# A nanobody against a Bacteroidota acyltransferase

The target is an acyltransferase from Bacteroidota: MEACTKIITTLSWIRGTDKGHVHIGEDTWIGPFTVIDGEYDHITLGRGVNVSSGAQILTHDTVKRCITGREYAHIDHKPTTIGDHVFIGTNAVILKGCHIGDRSVVAAGAVVLEDTIVPSDSLVYGVPAKIKPLQKPHANPLQ

The starting nanobody, numbered sequentially along its chain, is: DVQLVESGGGLVQPGGSLRLSCAASESIFRGNQMAWYRQGPGEQRELVAVITISGRAGYADSVKGRFTISRDNAKNMVYLLMSNLRPEDTAVYYCNRSSREPWGQGTQVTVSS

Here is the predicted structure of the unmutated complex.
Amino acid sequence: MEACTKIITTLSWIRGTDKGHVHIGEDTWIGPFTVIDGEYDHITLGRGVNVSSGAQILTHDTVKRCITGREYAHIDHKPTTIGDHVFIGTNAVILKGCHIGDRSVVAAGAVVLEDTIVPSDSLVYGVPAKIKPLQKPHANPLQ
Amino acid sequence: DVQLVESGGGLVQPGGSLRLSCAASESIFRGNQMAWYRQGPGEQRELVAVITISGRAGYADSVKGRFTISRDNAKNMVYLLMSNLRPEDTAVYYCNRSSREPWGQGTQVTVSS
């Protein structure tokens, strides 16, 4: 087995490694000022993923706990999965329960709402994010 | 090689129902999410529905509540149950694991009063 190439993390907040919740594939690059939040559930980044600066990948929220004045005391959580060779643009936000299929591009500033399932080879963009097939053969370098 | 075969399309009146089927080769199907796409006249191909290996489903806003995607992992089959059909659902429907080659011939759905 070849040695695993580096997973580069610079000024990123990666939570949940002590719980075994964070799975990051080889050749994945994680830029500065990012949040990889596996504190409350599993987060998987595949091989060769690029997480651009400022992006946030989440597995929980406290919306119900907040808006019910703590009558609902639980923290809602769901696993979030990023496939192989996914590009995640600057300041993109991926909410809990999302699945981003292989070779997809999440545009800068996109907000991917909870439980969104993105098939492989998709372009994901906007607030809230929309999904289109990735039409151009720009994925050739990604093979 | 025939890797994706869509069937079940046809002509239907508004409000009607159809069930599309997709037979996928093992190499396309095994271990992958599967999706339905559609392409209307003069339009780009758009995502309709997606289903993960475990059965979690996602839908385009235009079809939520009307369409149901399902899969049979033992038979390498994907289905799309379409209810309350509208003229704007008229398109050629395709199944695939992603937006990349190969594509099947698709199955034509025409909703016309």

All structures and outcomes here are computed rather than measured, with each change judged by how a model scores the predicted interface.

## The arginines of CDR3 and CDR2

The first mutant pairs R97L and R100E in the binder's CDR3, and predicted affinity falls. In the starting design, R97 only grazes target S120, while R100 forms a salt bridge with target D121 and lies against target R103 despite their shared charge. The mutant cannot be placed reliably, but a glutamate would plausibly trade that bridge for repulsion.

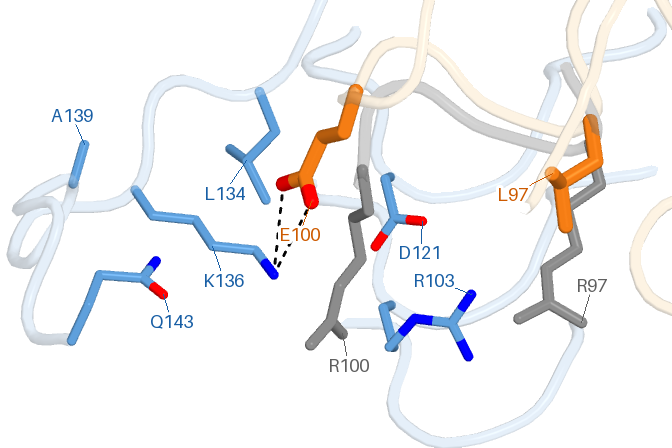
Binder swaps R100E and R97L near target R103 and D121, with old side chains gray, new ones orange and target residues blue. In every panel, a dashed line is a polar contact in that particular model; only those that persist from model to model count as bonds in the text.

R100N alone is also disfavored by the calculation. Asparagine avoids the like-charge pairing with target R103 but cannot form the salt bridge to target D121. No dependable pose emerges, so the bridge seems to matter more in this background.

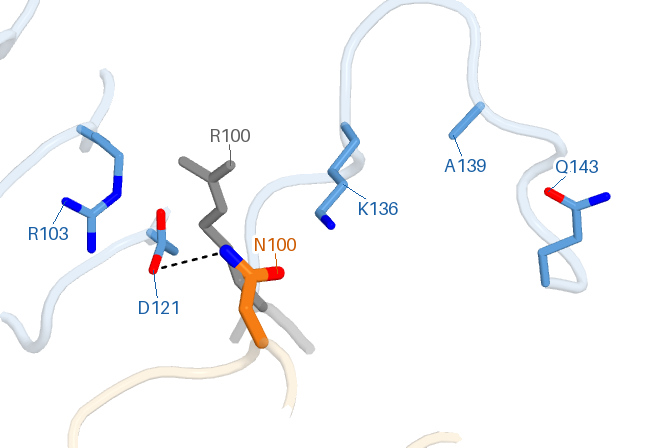
Binder R100N, with target R103, D121 and K136.

In CDR2, R56H makes predicted binding weaker. The arginine hydrogen-bonds to the backbone of target G97, pairs with target D115 and rests on target I117. Histidine, shorter and mostly neutral, probably cannot do all three, although its placement is uncertain.

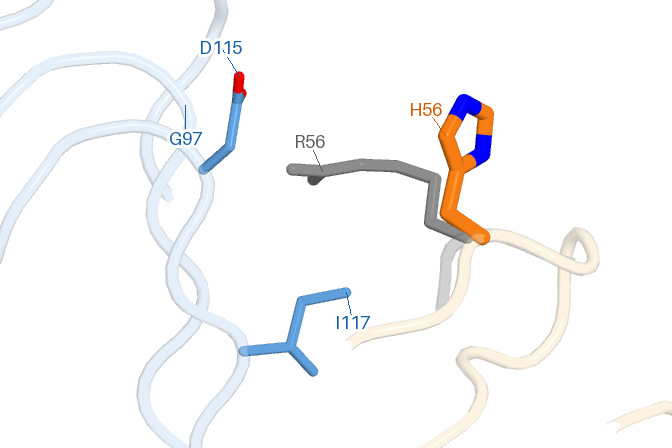
Binder R56H laid onto the earlier pose, beside target G97, D115 and I117.

Combining Q33P in CDR1 with R100N is predicted to destabilize the complex. Binder Q33 sits against target P119 and hydrogen-bonds to target S120, a bond that proline's side chain cannot offer. The new arrangement is unresolved, and since R100N is already unfavorable alone, proline's share is unknown.

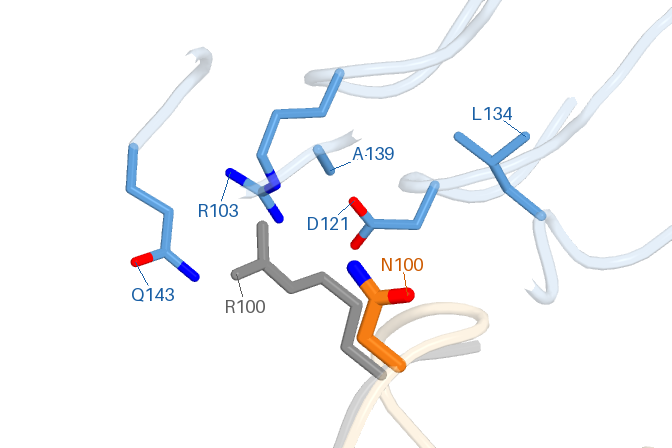
Binder R100N overlaid on the earlier pose, near target R103, D121 and L134.

The mutant with T52V in CDR2 and R97V is inferior by the score. Binder T52 leans on target I117, which the similarly shaped valine ought to manage, and R97 hardly reaches target S120. With no trustworthy pose for the mutant, the contacts leave this loss unexplained.

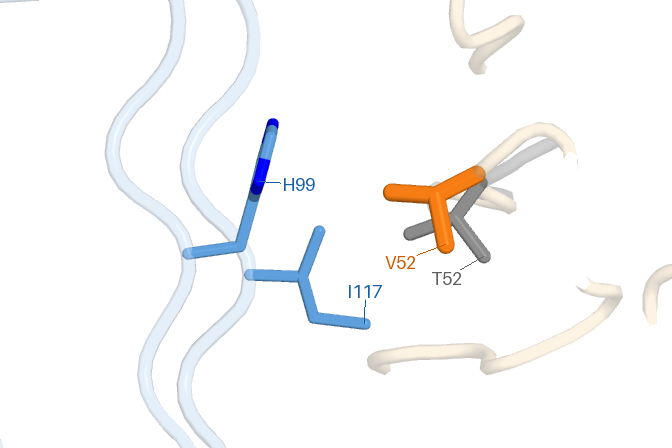
Binder T52V beside target H99 and I117.

With R56D and R100L together, predicted affinity falls. Both arginines lose the charge that pairs them with target D115 and D121, and the new aspartate may repel target D115, though the model settles on no clear geometry. The starting design remains the running best.

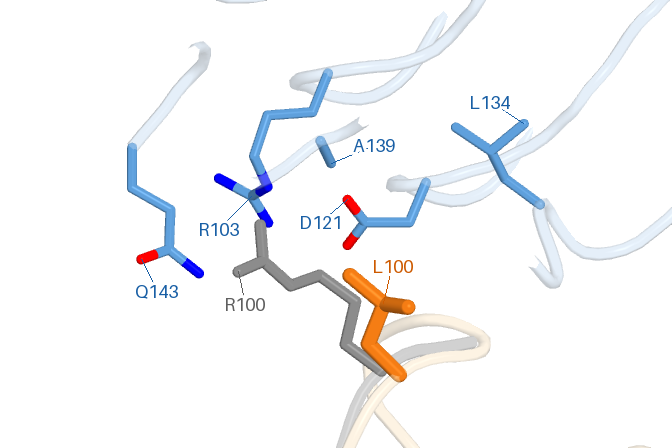
Binder R100L set onto the earlier pose, with target R103, D121 and L134.

## Around target I117 and P133

The next mutant carries Q33I in CDR1, V50A in CDR2, and S99T and R100N in CDR3. Predicted binding is stronger, and all four swaps enter the running best. The pose shifts. Binder I33 lies across target H99, I117 and P119, a broader and more nonpolar contact than glutamine makes, while the smaller A50 keeps target I117 and gives up P119. Binder T99 retains serine's hydrogen bond to the target D121 backbone and its contact with P133, adding a backbone-to-backbone bond with target S120 and packing against S122. Binder N100 merely brushes target L134 and K136.

Elsewhere, binder R56 moves its packing from target I117 to G97, binder Y37 leaves target P133, and binder S98 loses its bond to target D121. No single swap can take the credit, but the shifted pose apparently makes R100 dispensable.

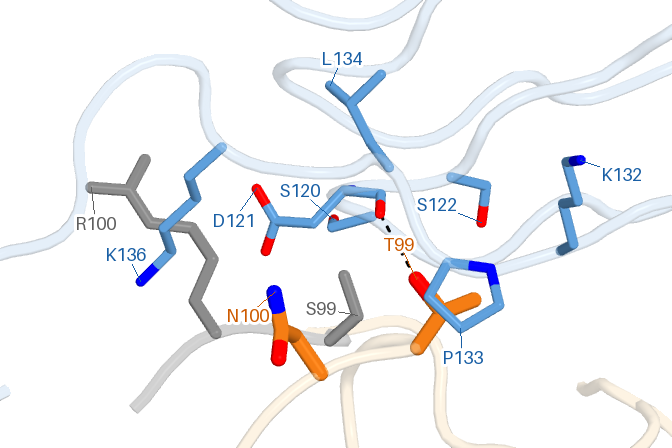
Binder S99T and R100N, with target S120, D121, S122, P133, L134 and K136.

I33H together with G58F in CDR2 is strongly disfavored by the calculation. A polar ring replaces the isoleucine that covers target H99, I117 and P119, and a bulky one replaces a glycine just within reach of target D115 and I117. Either could upset the fit, and there is no reliable structure to tell which.

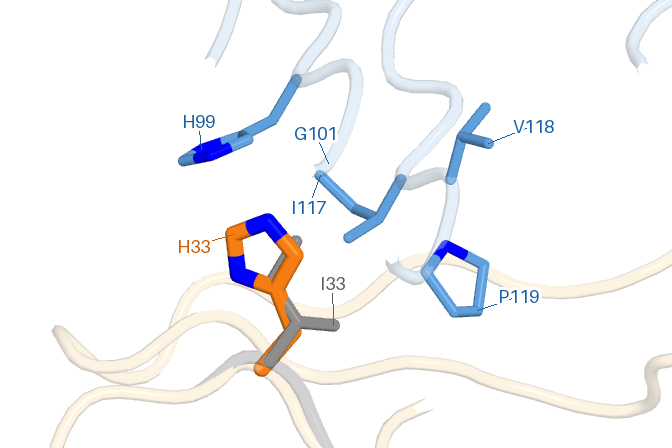
Binder I33H laid onto the earlier pose, facing target H99, I117 and P119.

N100L leaves predicted affinity about where it is. Leucine turns a glancing contact with target K136 into real packing, while binder T99 loses its contact with target S122. The two changes may offset each other, and the running best keeps N100.

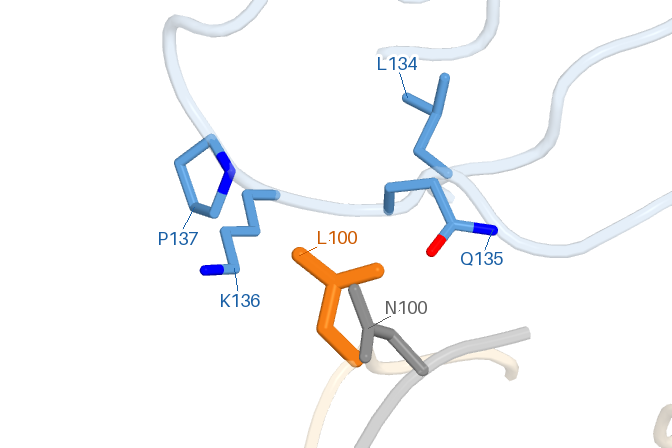
Binder N100L alongside target L134, Q135, K136 and P137.

When I33H is paired with R56K, predicted binding is much weaker. Lysine preserves the charge but may not reproduce arginine's packing and backbone hydrogen bond at target G97. The mutant's pose is uncertain. Both I33H mutants fare very poorly, which casts suspicion on losing isoleucine's nonpolar contacts, though neither isolates that swap.

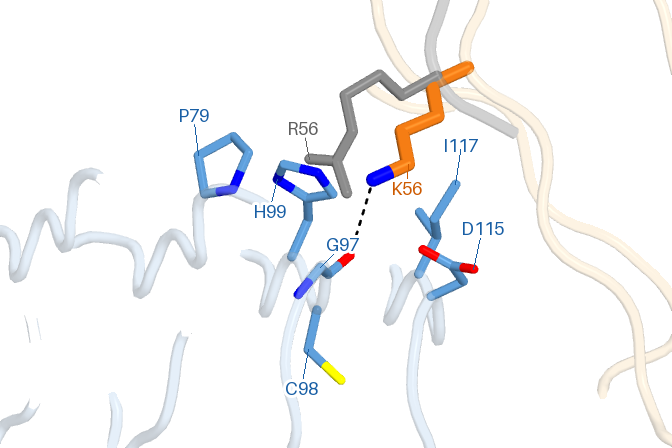
Binder R56K near target G97, H99, D115 and I117.

## CDR2 beside target D115

With G58N alone, predicted affinity rises sharply, and the swap is carried forward. Where glycine scarcely meets the target, asparagine hydrogen-bonds to the backbone of target D115 and packs against I117. A modest polar side chain seems well suited to filling this space and satisfying a backbone group. CDR3 adjusts too, as binder R97 and S98 both gain hydrogen bonds to the target S120 backbone. These gains apparently outweigh binder R97 approaching the like-charged target R103, binder L47 leaving target I131, and binder T99 leaving target S122.

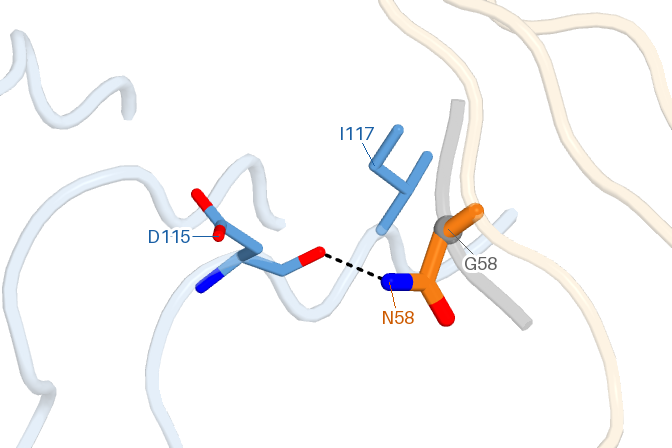
Binder G58N with target D115 and I117.

The CDR2 pair S54E and R56H is favored by the calculation and joins the running best. Position 54 has no lasting target contact as either residue. Histidine gives up arginine's contacts with target G97 and its salt bridge to D115, and only skims target H99 and I117, so the contacts do not explain the gain. The contrast with R56H in the starting design could reflect the altered interface or the accompanying glutamate.

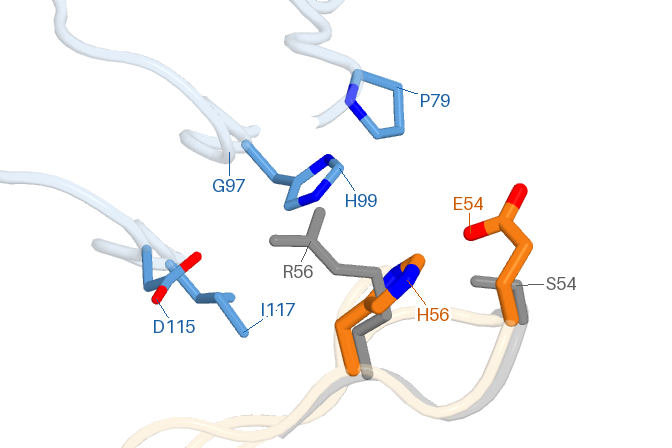
Binder R56H and S54E, with target G97, H99, D115 and I117.

## The edges of CDR1 and CDR3

G31R in CDR1 and E101G in CDR3 are together predicted to stabilize the complex, and both are kept. Neither position engages the target steadily before or after, and binder S98 loses its bond to the target S120 backbone. A more positive net charge or altered loop flexibility might contribute, but no direct contact accounts for the result.

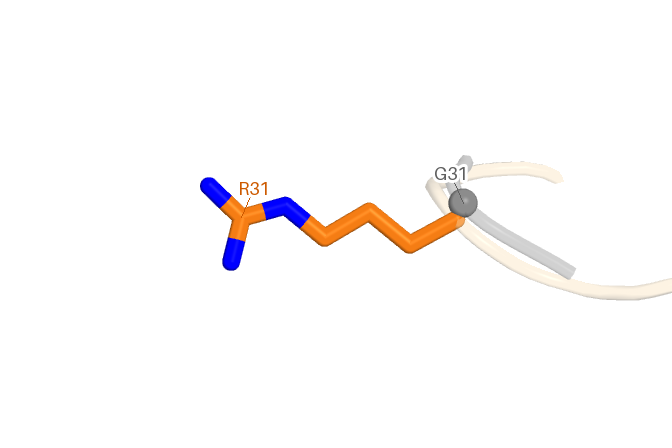
Binder G31R, with no target residue close enough to draw.

R30S in CDR1 with R97K comes out level by the score, leaving the running best unchanged. Position 30 makes no persistent target contact either way. Lysine at 97 keeps both the backbone-to-backbone bond with target S120 and the positive charge near target R103, as one might expect of a conservative swap at a residue that bonds through its main chain.

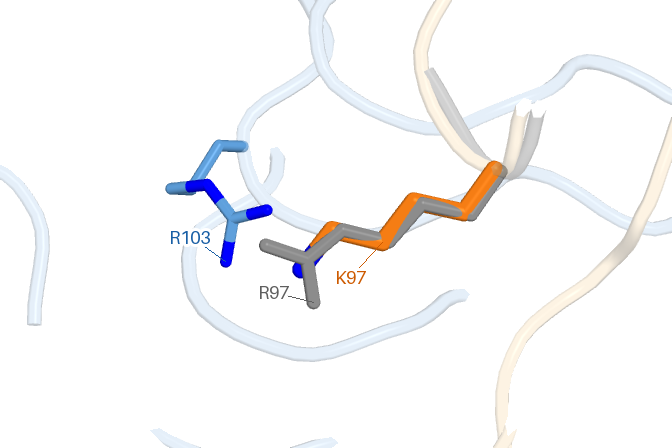
Binder R97K next to target R103.

## Along the target loop from I117 to D121

A35K in CDR1 with N100R makes predicted affinity fall steeply. In the running best, binder N100 now hydrogen-bonds to the backbones of target D121 and L134 and nestles against D121 and P133, so the original arginine may no longer fit. Binder A35 just reaches target P119, where lysine would bring a long, charged chain toward a nonpolar ring. Without a credible pose, either swap could be responsible.

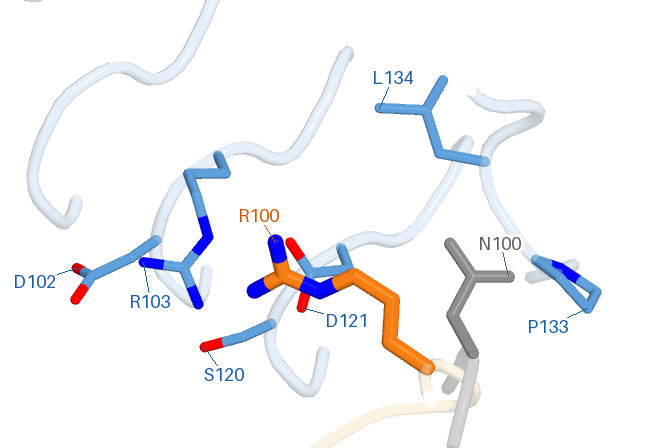
Binder N100R overlaid on the earlier pose, among target R103, D121, P133 and L134.

The mutant combining I33Y with the CDR3 swaps S98A, T99S and N100D is far inferior by the score. Its geometry is unresolved, but the old contacts suggest several costs. Tyrosine may be too large for isoleucine's place on target H99 and I117. Alanine lacks the hydroxyl of S98, which by now bonds to target D121 again, and serine trims a threonine that rests on target K132 and P133. Aspartate at 100 would put a negative charge beside target D121.

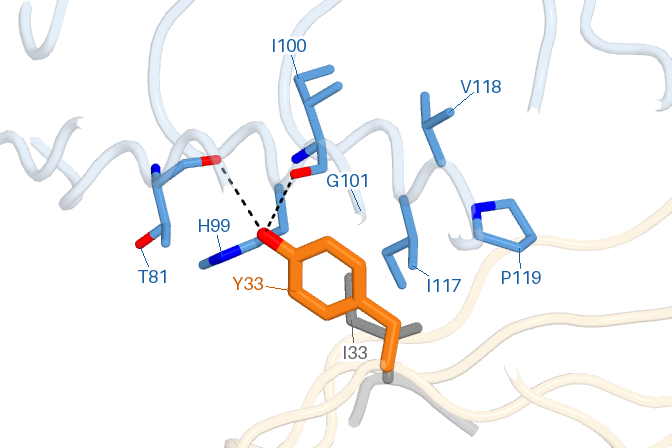
Binder I33Y, with target H99, I117, V118 and P119.

N32S in CDR1 and A50D in CDR2 are predicted to destabilize the complex severely. Binder N32 has only faint contact with target D102 and S120, whereas A50 sits on target I117. Pressing a carboxylate against that hydrophobic side chain is the likelier cause, though the swaps are not separated and the mutant finds no convincing pose.

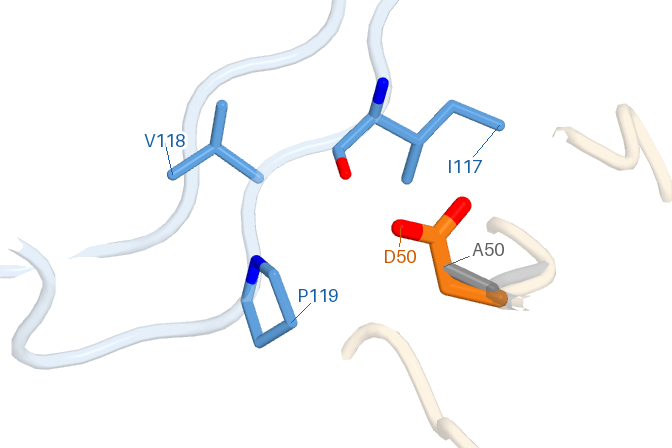
Binder A50D laid onto the earlier pose, beside target I117, V118 and P119.

## The whole interface

The best design carries G31R, Q33I, V50A, S54E, R56H, G58N, S99T, R100N and E101G, and its predicted binding is much stronger than that of the starting nanobody. Its interface is modelled with confidence, and its sequence is: DVQLVESGGGLVQPGGSLRLSCAASESIFRRNIMAWYRQGPGEQRELVAAITIEGHANYADSVKGRFTISRDNAKNMVYLLMSNLRPEDTAVYYCNRSTNGPWGQGTQVTVSS

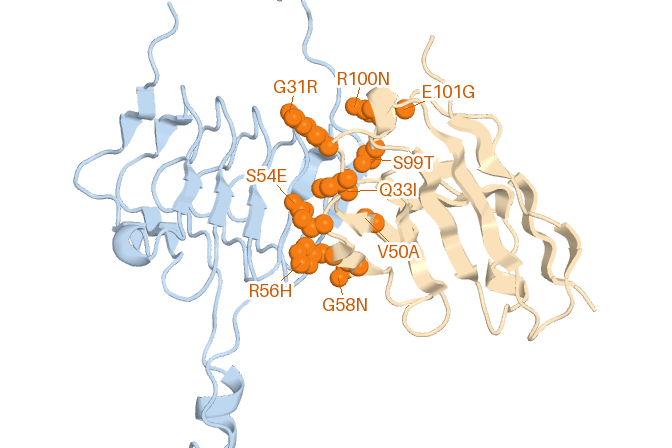
The whole final complex, with the target pale blue, the binder pale orange and side chains that differ from the start as orange spheres.

The predictions favor a binder that surrounds target I117 and H99 with compact, uncharged side chains. Binder I33 and T52 touch both, A50 covers target I117, and H56 meets target H99, while framework L47 rests on the nearby target P119. Asparagine at binder position 58 has the clearest individual support, combining packing on target I117 with a hydrogen bond to the target D115 backbone.

In CDR3, the favored pattern is small, neutral and polar. Binder S98, T99 and N100 hydrogen-bond along target S120, D121, S122 and L134, often to the backbone, and the latter two pack against target P133. Binder position 97 bonds through its main chain and accepts arginine or lysine.

The calculation disfavors mutants that put rings at binder position 33 or 58, or charge at 35 or 50, although each of those swaps comes with others. Positions 56 and 100 depend on context: replacing either arginine weakens predicted binding in the starting design, yet the best design has neither, so a swap disfavored in one setting is worth revisiting once the interface has moved.